# Designing an antibody Fv against the arabinose operon regulatory protein

The target is the arabinose operon regulatory protein from Mycoplasmatota: MNIKSHTNKTEQIIQNAVKYINSNYSDLNVSLESVSDYLNISVSYLSMLFSKNQKISFNKYLVKVRMEKAKELLKFTKDKVINISRLVGYNEVYYFSHSFKKYTGVSPKEFRANV

The starting heavy (HC) and light (LC) chains, each numbered sequentially, are: VH: DVQLQESGPSLVKPSQTLSLTCSVTGDSVKVGSWSWIRKFPGNRLEYMGYVSYKRKTIYNPSLKSRISITRDTSKNQYYLDLNSVTTEDTATYYCANDLKNYWGQGTLVTVSA VL: DIVLTQSPATLSVTPGNSVSLSCRASQSIEMGLHWYQQKSHESPRLLIKFADLLESGIPSRFSGSGSGTDFTLSINSVETEDFGMYFCQQVYGKLYTFGGGTKLEIK

Modelled complex:
């Protein structure tokens, strides 16, 4: 077995998953299932690899990408919170606001007021 | 505790449809992947397929034209339909969530005239 | 389709001795392999996840190794309760597949 070749393939899978998420986070349909389909591997294998190599779960990583982009939009634009929620991949502003508060500790409105 | 229980006929005639139900308690079939696996008399295991998040299904190509796996989240059940059975479909059928290591006890289904 | 070939088909062993069971994949599956034990009239029992991770509650005499295409289940000092069927399963591809099994029997 070529240990270096194995390590490179695992890193390629994870790098491609991360790249896909970072490019597509605004699509509300991004999920373990859609990314695993894109990579042509199982959900089980992607979930295990992601947790092992990224030290956080796939879902936590996706939330992180979406919320960091939401913070940027709140800080540098005047867009309404409902529009920002859609731009970062949420179809309901209430759920977005709840997730944002869980992630940052404050509501989107409060976050914007303090930047 | 999570329990999976297969139910359905133990005898099916050739050319009929084999229909099985998996009743799940202690977890929700709405989340995750829920599968059917069978063991033939020669101790060979075959992964038949699964239904997962948003009703996406993956089927074994050898069964693709004959198999349907569906679920009913209100009853917390999922189902196997295998059309046009032959004696070669005689097996013990398991429902499973193998990612979480949940297995039913299995039910023997015999296909004979 | 990812085909798993298990060898040997049957392995006879005296309790107390150690054995190794082989599973070979038709293409690389990285670490995406599980090992199961199945005794008569029982459901499969998961032993090893992702090639080498021992499942909770499984005796430490069981271990797994390998990656890519060649995988091994090792049983150190076989006990009488260990006799039965052993299956590998790949979980790398979207459709999971099983190997043909190895029967472990008393010599």
């Amino acid at each position: 077995m070529n240990i270096k070749s194995h390590t490179n393939k695992t890193e390629q899978i994870i790098q491609n998953a991360v790249k896909y998420i970072n490019s597509n986070y605004s699509d509300l349909n991004v999920s373990l299932e859609s990314v695993s389909d894109y990579l042509n591997i199982s959900v089980s294998y992607l979930s295990m690899l992601f947790s092992k190599n990224q030290k956080i779960s796939f879902n936590k990583y996706l939330v992180k990408v979406r919320m960091e982009k939401a913070k940027e939009l709140l800080k540098f634009t005047k867009d309404k919170v409902i529009n920002i929620s859609r731009l970062v991949g949420y179809n309901e502003v209430y759920y977005f606001s709840h997730s944002f508060k869980k992630y940052t500790g404050v509501s989107p409105k409060e976050f914007r007021a303090n930047v | 505790d999570v329990q999976l229980q297969e139910s359905g006929p133990s005898l099916v005639k050739p050319s009929q449809t084999l229909s099985l139900t998996c009743s799940v308690t202690g977890d929700s079939v709405k989340v995750g992947s829920w599968s059917w696996i069978r063991k033939f008399p020669g101790n060979r295991l075959e992964y038949m397929g699964y239904v997962s998040y948003k009703r996406k299904t993956i089927y074994n190509p050898s069964l693709k034209s004959r198999i349907s796996i569906t679920r009913d989240t209100s009853k917390n059940q999922y189902y196997l339909d295998l059309n046009s059975v032959t004696t070669e479909d005689t097996a013990t059928y398991y429902c499973a969530n193998d990612l979480k290591n949940y297995w039913g006890q299995g039910t023997l289904v015999t296909v004979s005239a | 389709d990812i085909v798993l070939t298990q060898s040997p088909a049957t392995l006879s062993v005296t309790p107390g001795n150690s054995v190794s069971l082989s599973c070979r994949a038709s293409q690389s599956i990285e670490m995406g392999l599980h090992w199961y034990q199945q005794k008569s009239h029982e459901s499969p029992r998961l032993l090893i996840k992702f090639a080498d991770l021992l499942e909770s509650g499984i005796p430490s005499r069981f271990s797994g190794s390998g990656s890519g295409t060649d995988f091994t289940l090792s049983i150190n000092s076989v006990e009488t309760e260990d006799f039965g069927m052993y299956f590998c399963q790949q979980v790398y591809g979207k459709l999971y597949t099983f190997g043909g099994g190895t029967k472990l029997e008393i010599k």

All structures and binding effects described here are computed predictions, not measurements.

## Design 1

Q: The starting Fv has no reliable pose, so its contacts are unknown. Would LC p.Glu30Val in CDR-L1 with LC p.Tyr92Phe in CDR-L3 be a gain or a loss for binding?

A: A predicted loss. Removing a charge and a hydroxyl leaves the pose uncertain, so contacts offer no explanation.

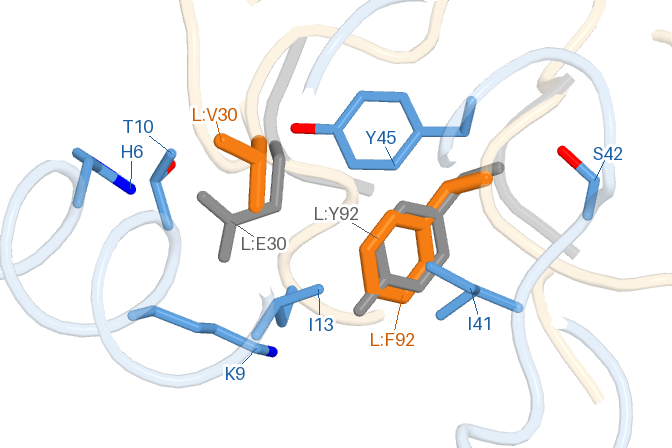
LC p.Glu30Val and p.Tyr92Phe, with old side chains gray, new ones orange, and target residues including Lys9, Ile41 and Tyr45 blue. Only one of the repeated predictions is pictured each time, with dashes for its possible hydrogen bonds; the discussion ignores those that don't recur across predictions.

## Design 2

Q: What is the binding outcome of LC p.Gly32Trp in CDR-L1 with LC p.Val91Ser and p.Tyr96Trp in CDR-L3, all without known contacts?

A: A predicted reduction. Two bulky rings and a small polar side chain still yield no trustworthy pose.

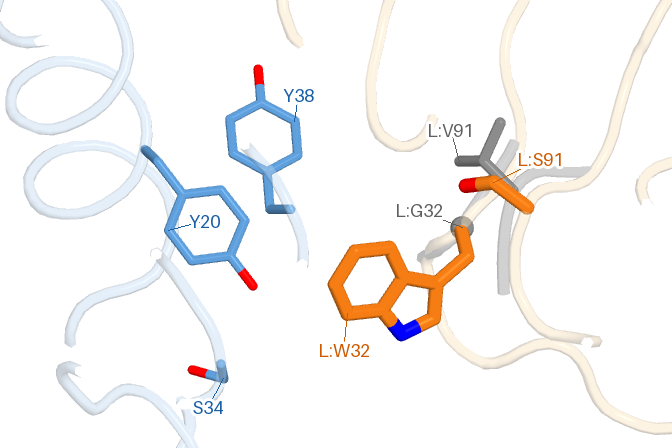
LC p.Gly32Trp and p.Val91Ser with target Tyr20, Ser34 and Tyr38, the old binder overlaid on the new pose.

## Design 3

Q: What happens to binding when LC p.Tyr92Thr alone trades the ring for a short polar branch?

A: It is predicted to go down. The pose stays unresolved, and the starting Fv remains the best design so far.

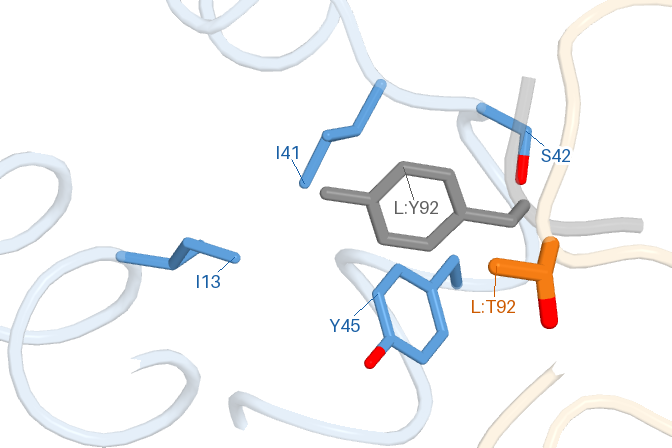
LC p.Tyr92Thr with target Ile41, Ser42 and Tyr45.

## Design 4

Q: Do HC p.Ser52Asn in CDR-H2 and LC p.Glu30Gln and p.Tyr92Lys tighten or loosen the modelled complex?

A: They loosen it in the model, again without a dependable pose. Every design that replaces LC Tyr92 has fared worse, hinting that this tyrosine is useful.

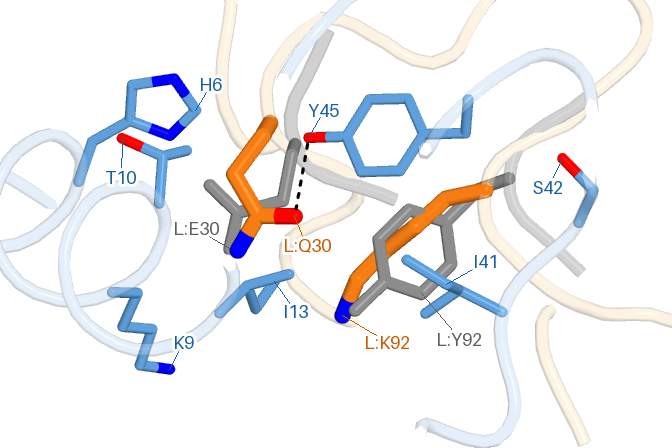
LC p.Glu30Gln and p.Tyr92Lys with target His6, Lys9 and Tyr45.

## Design 5

Q: LC p.Gly93His adds a side chain to CDR-L3. Is binding increased, decreased or unchanged?

A: Predicted binding is increased, and the replacement is kept. A credible pose appears, although LC His93 only grazes target Asn40 and Ser42. Replacing flexible glycine may steady the loop so its neighbours can engage.

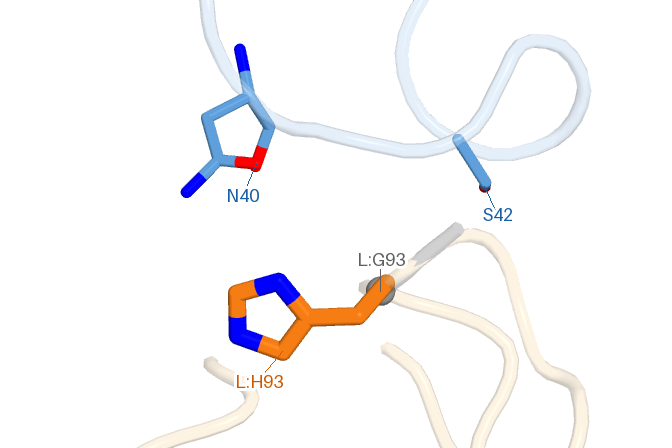
LC p.Gly93His with target Asn40 and Ser42.

## Design 6

Q: HC Ser52 hydrogen-bonds to target Glu33. LC Tyr92 lies against target Ile41 and Tyr45 and bonds backbone to backbone with target Ser42, which LC Tyr96 also touches. Would HC p.Ser52Gly with LC p.Tyr92Val and p.Tyr96Phe be a gain or a loss?

A: A large predicted loss. The pose becomes uncertain again, perhaps because a ring and several hydroxyls disappear together. No single replacement can be blamed.

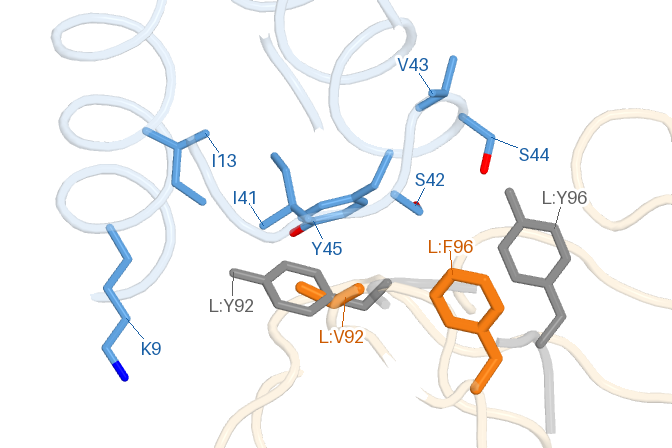
LC p.Tyr92Val and p.Tyr96Phe with target Ile41, Ser42, Ser44 and Tyr45.

## Design 7

Q: HC Ser33 in CDR-H1 scarcely reaches target Glu33. What is the binding outcome of HC p.Ser33Tyr?

A: A predicted improvement, which is carried forward. The ring rests against target Leu32, Glu33 and Val43, probably covering surface that serine leaves bare. LC Tyr96 also gains a hydrogen bond to target Ser44.

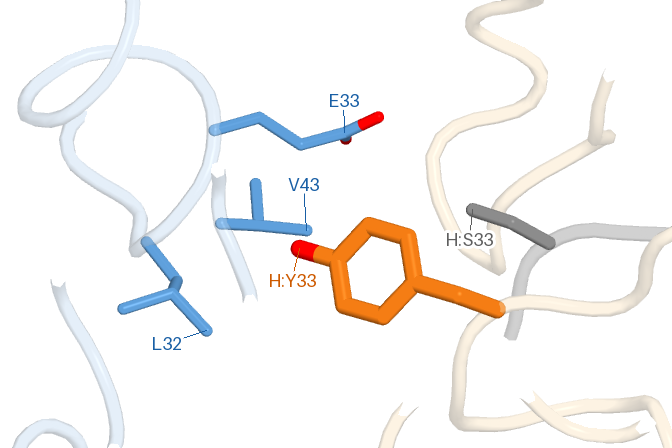
HC p.Ser33Tyr with target Leu32, Glu33 and Val43.

## Design 8

Q: HC Lys56 in CDR-H2 touches target Glu33, LC Ser28 in CDR-L1 has no lasting contact, and LC Lys94 in CDR-L3 forms a salt bridge with target Asp37. What happens to binding with HC p.Lys56Asp plus LC p.Ser28Asn and p.Lys94Met?

A: It is expected to go down. HC Asp56 puts negative charge beside target Glu33, and LC Met94 trades the salt bridge for contact with target Ser42. These charge changes likely outweigh a new hydrogen bond from LC His93 to the target's Asn40 backbone.

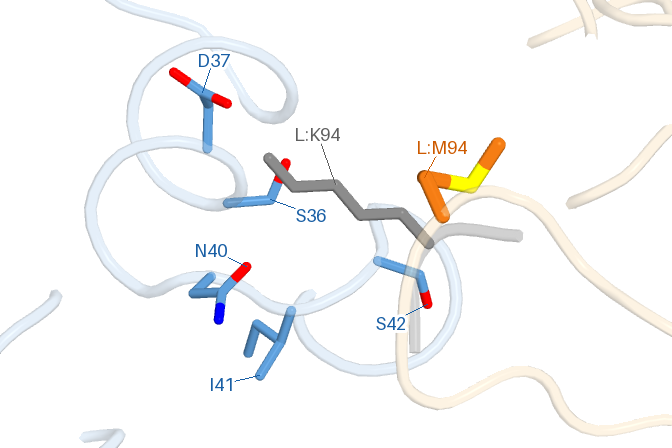
LC p.Lys94Met with target Asp37, Asn40 and Ser42.

## Design 9

Q: HC Tyr33 covers target Leu32, Glu33 and Val43. Does HC p.Tyr33Ile tighten or loosen the complex?

A: Neither; modelled binding is about the same, and tyrosine stays. Isoleucine retains only target Val43, and the LC loses hydrogen bonds to target His6 and Ser44. New contacts may compensate: HC Leu99 meets target Val43, and HC Tyr53 hydrogen-bonds to target Ser31.

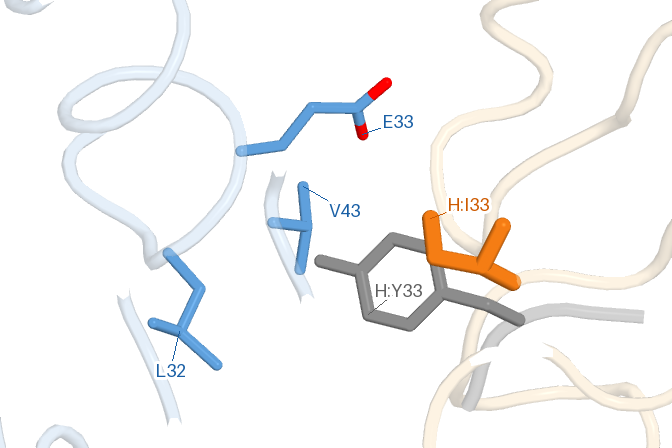
HC p.Tyr33Ile with target Leu32, Glu33 and Val43.

## Design 10

Q: HC Leu99 in CDR-H3 rests on target Ser44, LC His93 brushes target Ser42, and LC Tyr96 touches target Ser42 and hydrogen-bonds to Ser44. Do HC p.Leu99Thr and LC p.His93Thr and p.Tyr96Gln leave binding increased, decreased or unchanged?

A: Roughly unchanged in the prediction, so none is kept. HC Thr99 meets target Val43, possibly offsetting the faint contact of LC Gln96 with both serines. LC Thr93 skims target Ser42 as histidine does.

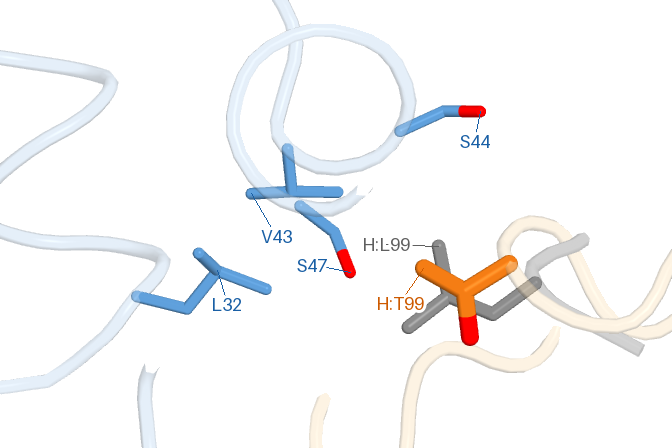
HC p.Leu99Thr with target Val43 and Ser44.

## Design 11

Q: The LC Val91 backbone hydrogen-bonds to target Ser42. Would LC p.Val91Thr be a gain or a loss?

A: A predicted loss. That bond survives and LC Lys94 gains contact with target Ile41, but LC Tyr96 loses its bond to target Ser44. A hydroxyl in place of a methyl may disturb the loop's packing.

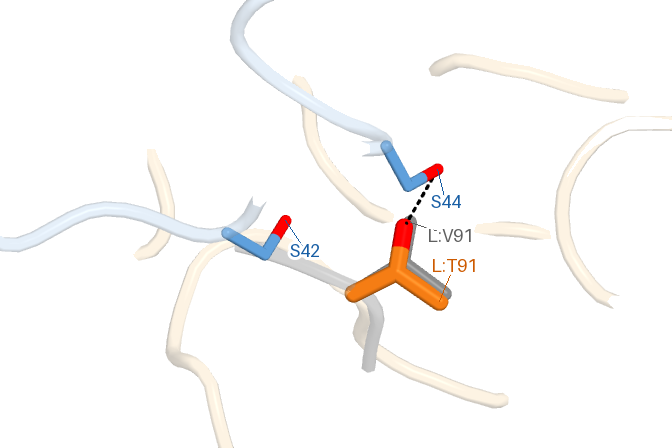
LC p.Val91Thr with target Ser42 and Ser44.

## Design 12

Q: HC Ile58 in CDR-H2 has no stable target contact, while LC Met31 in CDR-L1 hydrogen-bonds through its backbone to target Tyr45. What is the outcome of HC p.Ile58Tyr with LC p.Met31Ile?

A: An improvement in predicted binding, and both are kept. LC Ile31 preserves the bond and nestles against target Tyr45 and Met48, although LC Glu30 loses its bond to target His6. HC Tyr58 makes no consistent contact, so the nonpolar packing is a plausible cause, but neither replacement is tested alone.

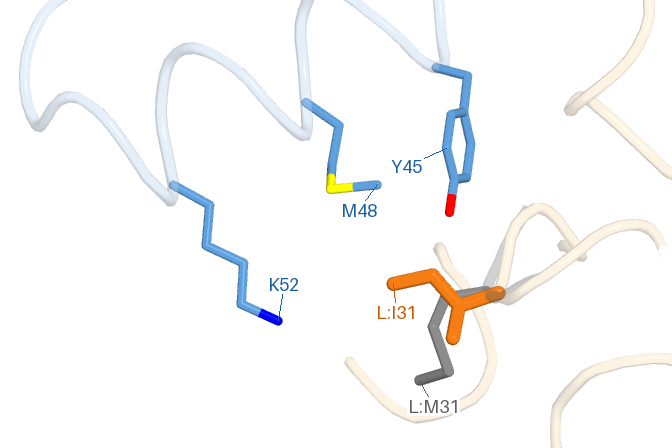
LC p.Met31Ile with target Tyr45, Met48 and Lys52.

## Design 13

Q: HC Tyr33 still sits against target Leu32, Glu33 and Val43. What happens to binding with the reversal HC p.Tyr33Ser?

A: It is predicted to fall sharply. Serine loses those contacts, and new hydrogen bonds elsewhere, to target Asp37 and His6, do not compensate. Since isoleucine is tolerated, the position probably needs enough nonpolar bulk to reach target Val43.

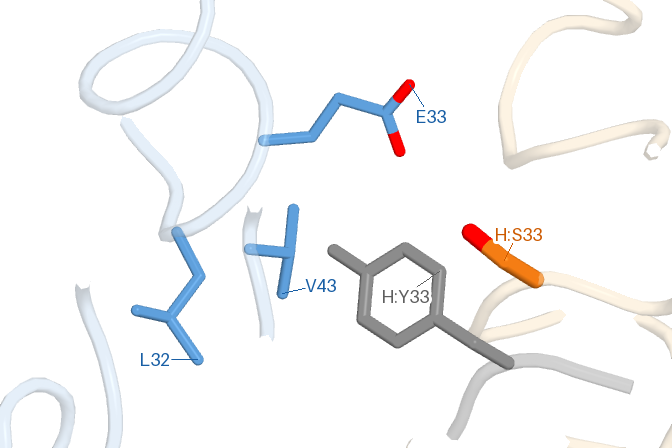
HC p.Tyr33Ser with target Leu32, Glu33 and Val43.

## Design 14

Q: HC Tyr50 in CDR-H2 grazes target Glu33, and HC Leu99 leans on target Ser44. Do HC p.Tyr50Lys and p.Leu99Ile tighten or loosen the complex?

A: They loosen the modelled complex. Despite its charge, HC Lys50 forms no steady pair with target Glu33. HC Ile99 only skims target Val43 and Ser44, and LC Tyr96 loses its bond to the latter. Either replacement could be responsible.

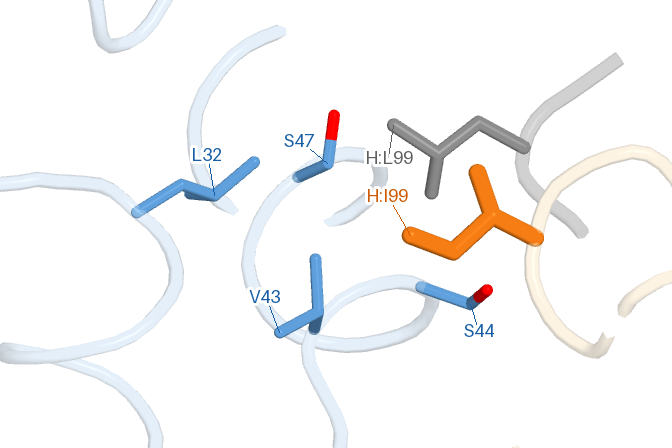
HC p.Leu99Ile with target Val43 and Ser44.

## Design 15

Q: HC Tyr53 in CDR-H2 brushes target Ser31. LC Ile31 and LC Phe50, in CDR-L2, both contact target Tyr45 and Met48, and the phenylalanine also reaches target Ser44. With HC p.Tyr53Arg and LC p.Ile31Leu and p.Phe50Leu, is binding increased, decreased or unchanged?

A: Predicted binding is increased, and all three are kept. HC Arg53 finds no steady partner, LC Leu31 retains only the backbone bond to target Tyr45, and LC Leu50 holds target Tyr45 and Met48. LC His34 now meets target Met48, LC Leu53 meets target Lys52, and LC Tyr96 bonds to the target's Ser44 backbone. The LC may settle better against this helix, though no replacement is isolated.

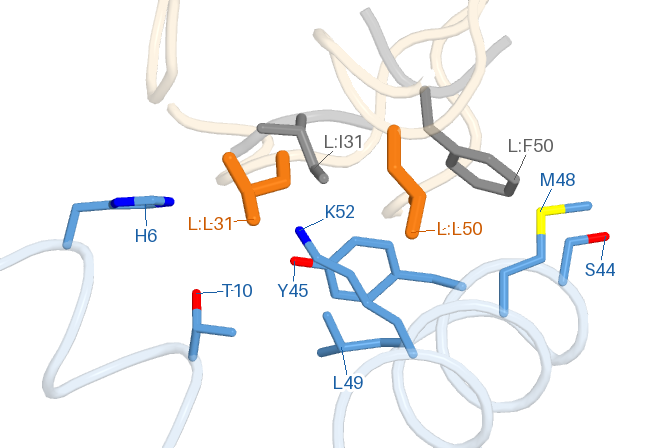
LC p.Ile31Leu and p.Phe50Leu with target Ser44, Tyr45, Met48 and Lys52.

## What the target wants from a binder

Design 15 is the best overall, with a confidently modelled interface and far better predicted binding than the start: VH: DVQLQESGPSLVKPSQTLSLTCSVTGDSVKVGYWSWIRKFPGNRLEYMGYVSRKRKTYYNPSLKSRISITRDTSKNQYYLDLNSVTTEDTATYYCANDLKNYWGQGTLVTVSA VL: DIVLTQSPATLSVTPGNSVSLSCRASQSIELGLHWYQQKSHESPRLLIKLADLLESGIPSRFSGSGSGTDFTLSINSVETEDFGMYFCQQVYHKLYTFGGGTKLEIK

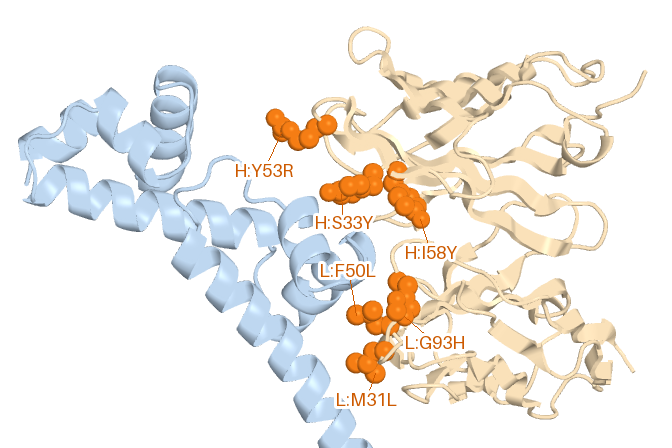
The final complex, with the target pale blue, the binder pale orange and side chains that differ from the start as orange spheres.

The predictions favor a CDR-L3 that grips target Ile41 through Tyr45, using tyrosines at LC 92 and 96 and backbone hydrogen bonds from LC Val91 and Tyr92. Histidine is preferred to glycine at LC 93. Along the target helix from Ser44 to Lys52, packing comes from LC His34 and leucines at LC 50, LC 53 and HC 99, while the LC Leu31 backbone bonds to target Tyr45.

They also favor tyrosine or isoleucine at HC 33 against target Val43, a hydrogen-bond donor at HC 52 for target Glu33, and lysine at LC 94 for target Asp37. They disfavor serine at HC 33 and threonine at LC 91 or 92. Less certainly, because the replacements come together, they argue against adding negative charge or removing lysines beside the target's Glu33 and Asp37.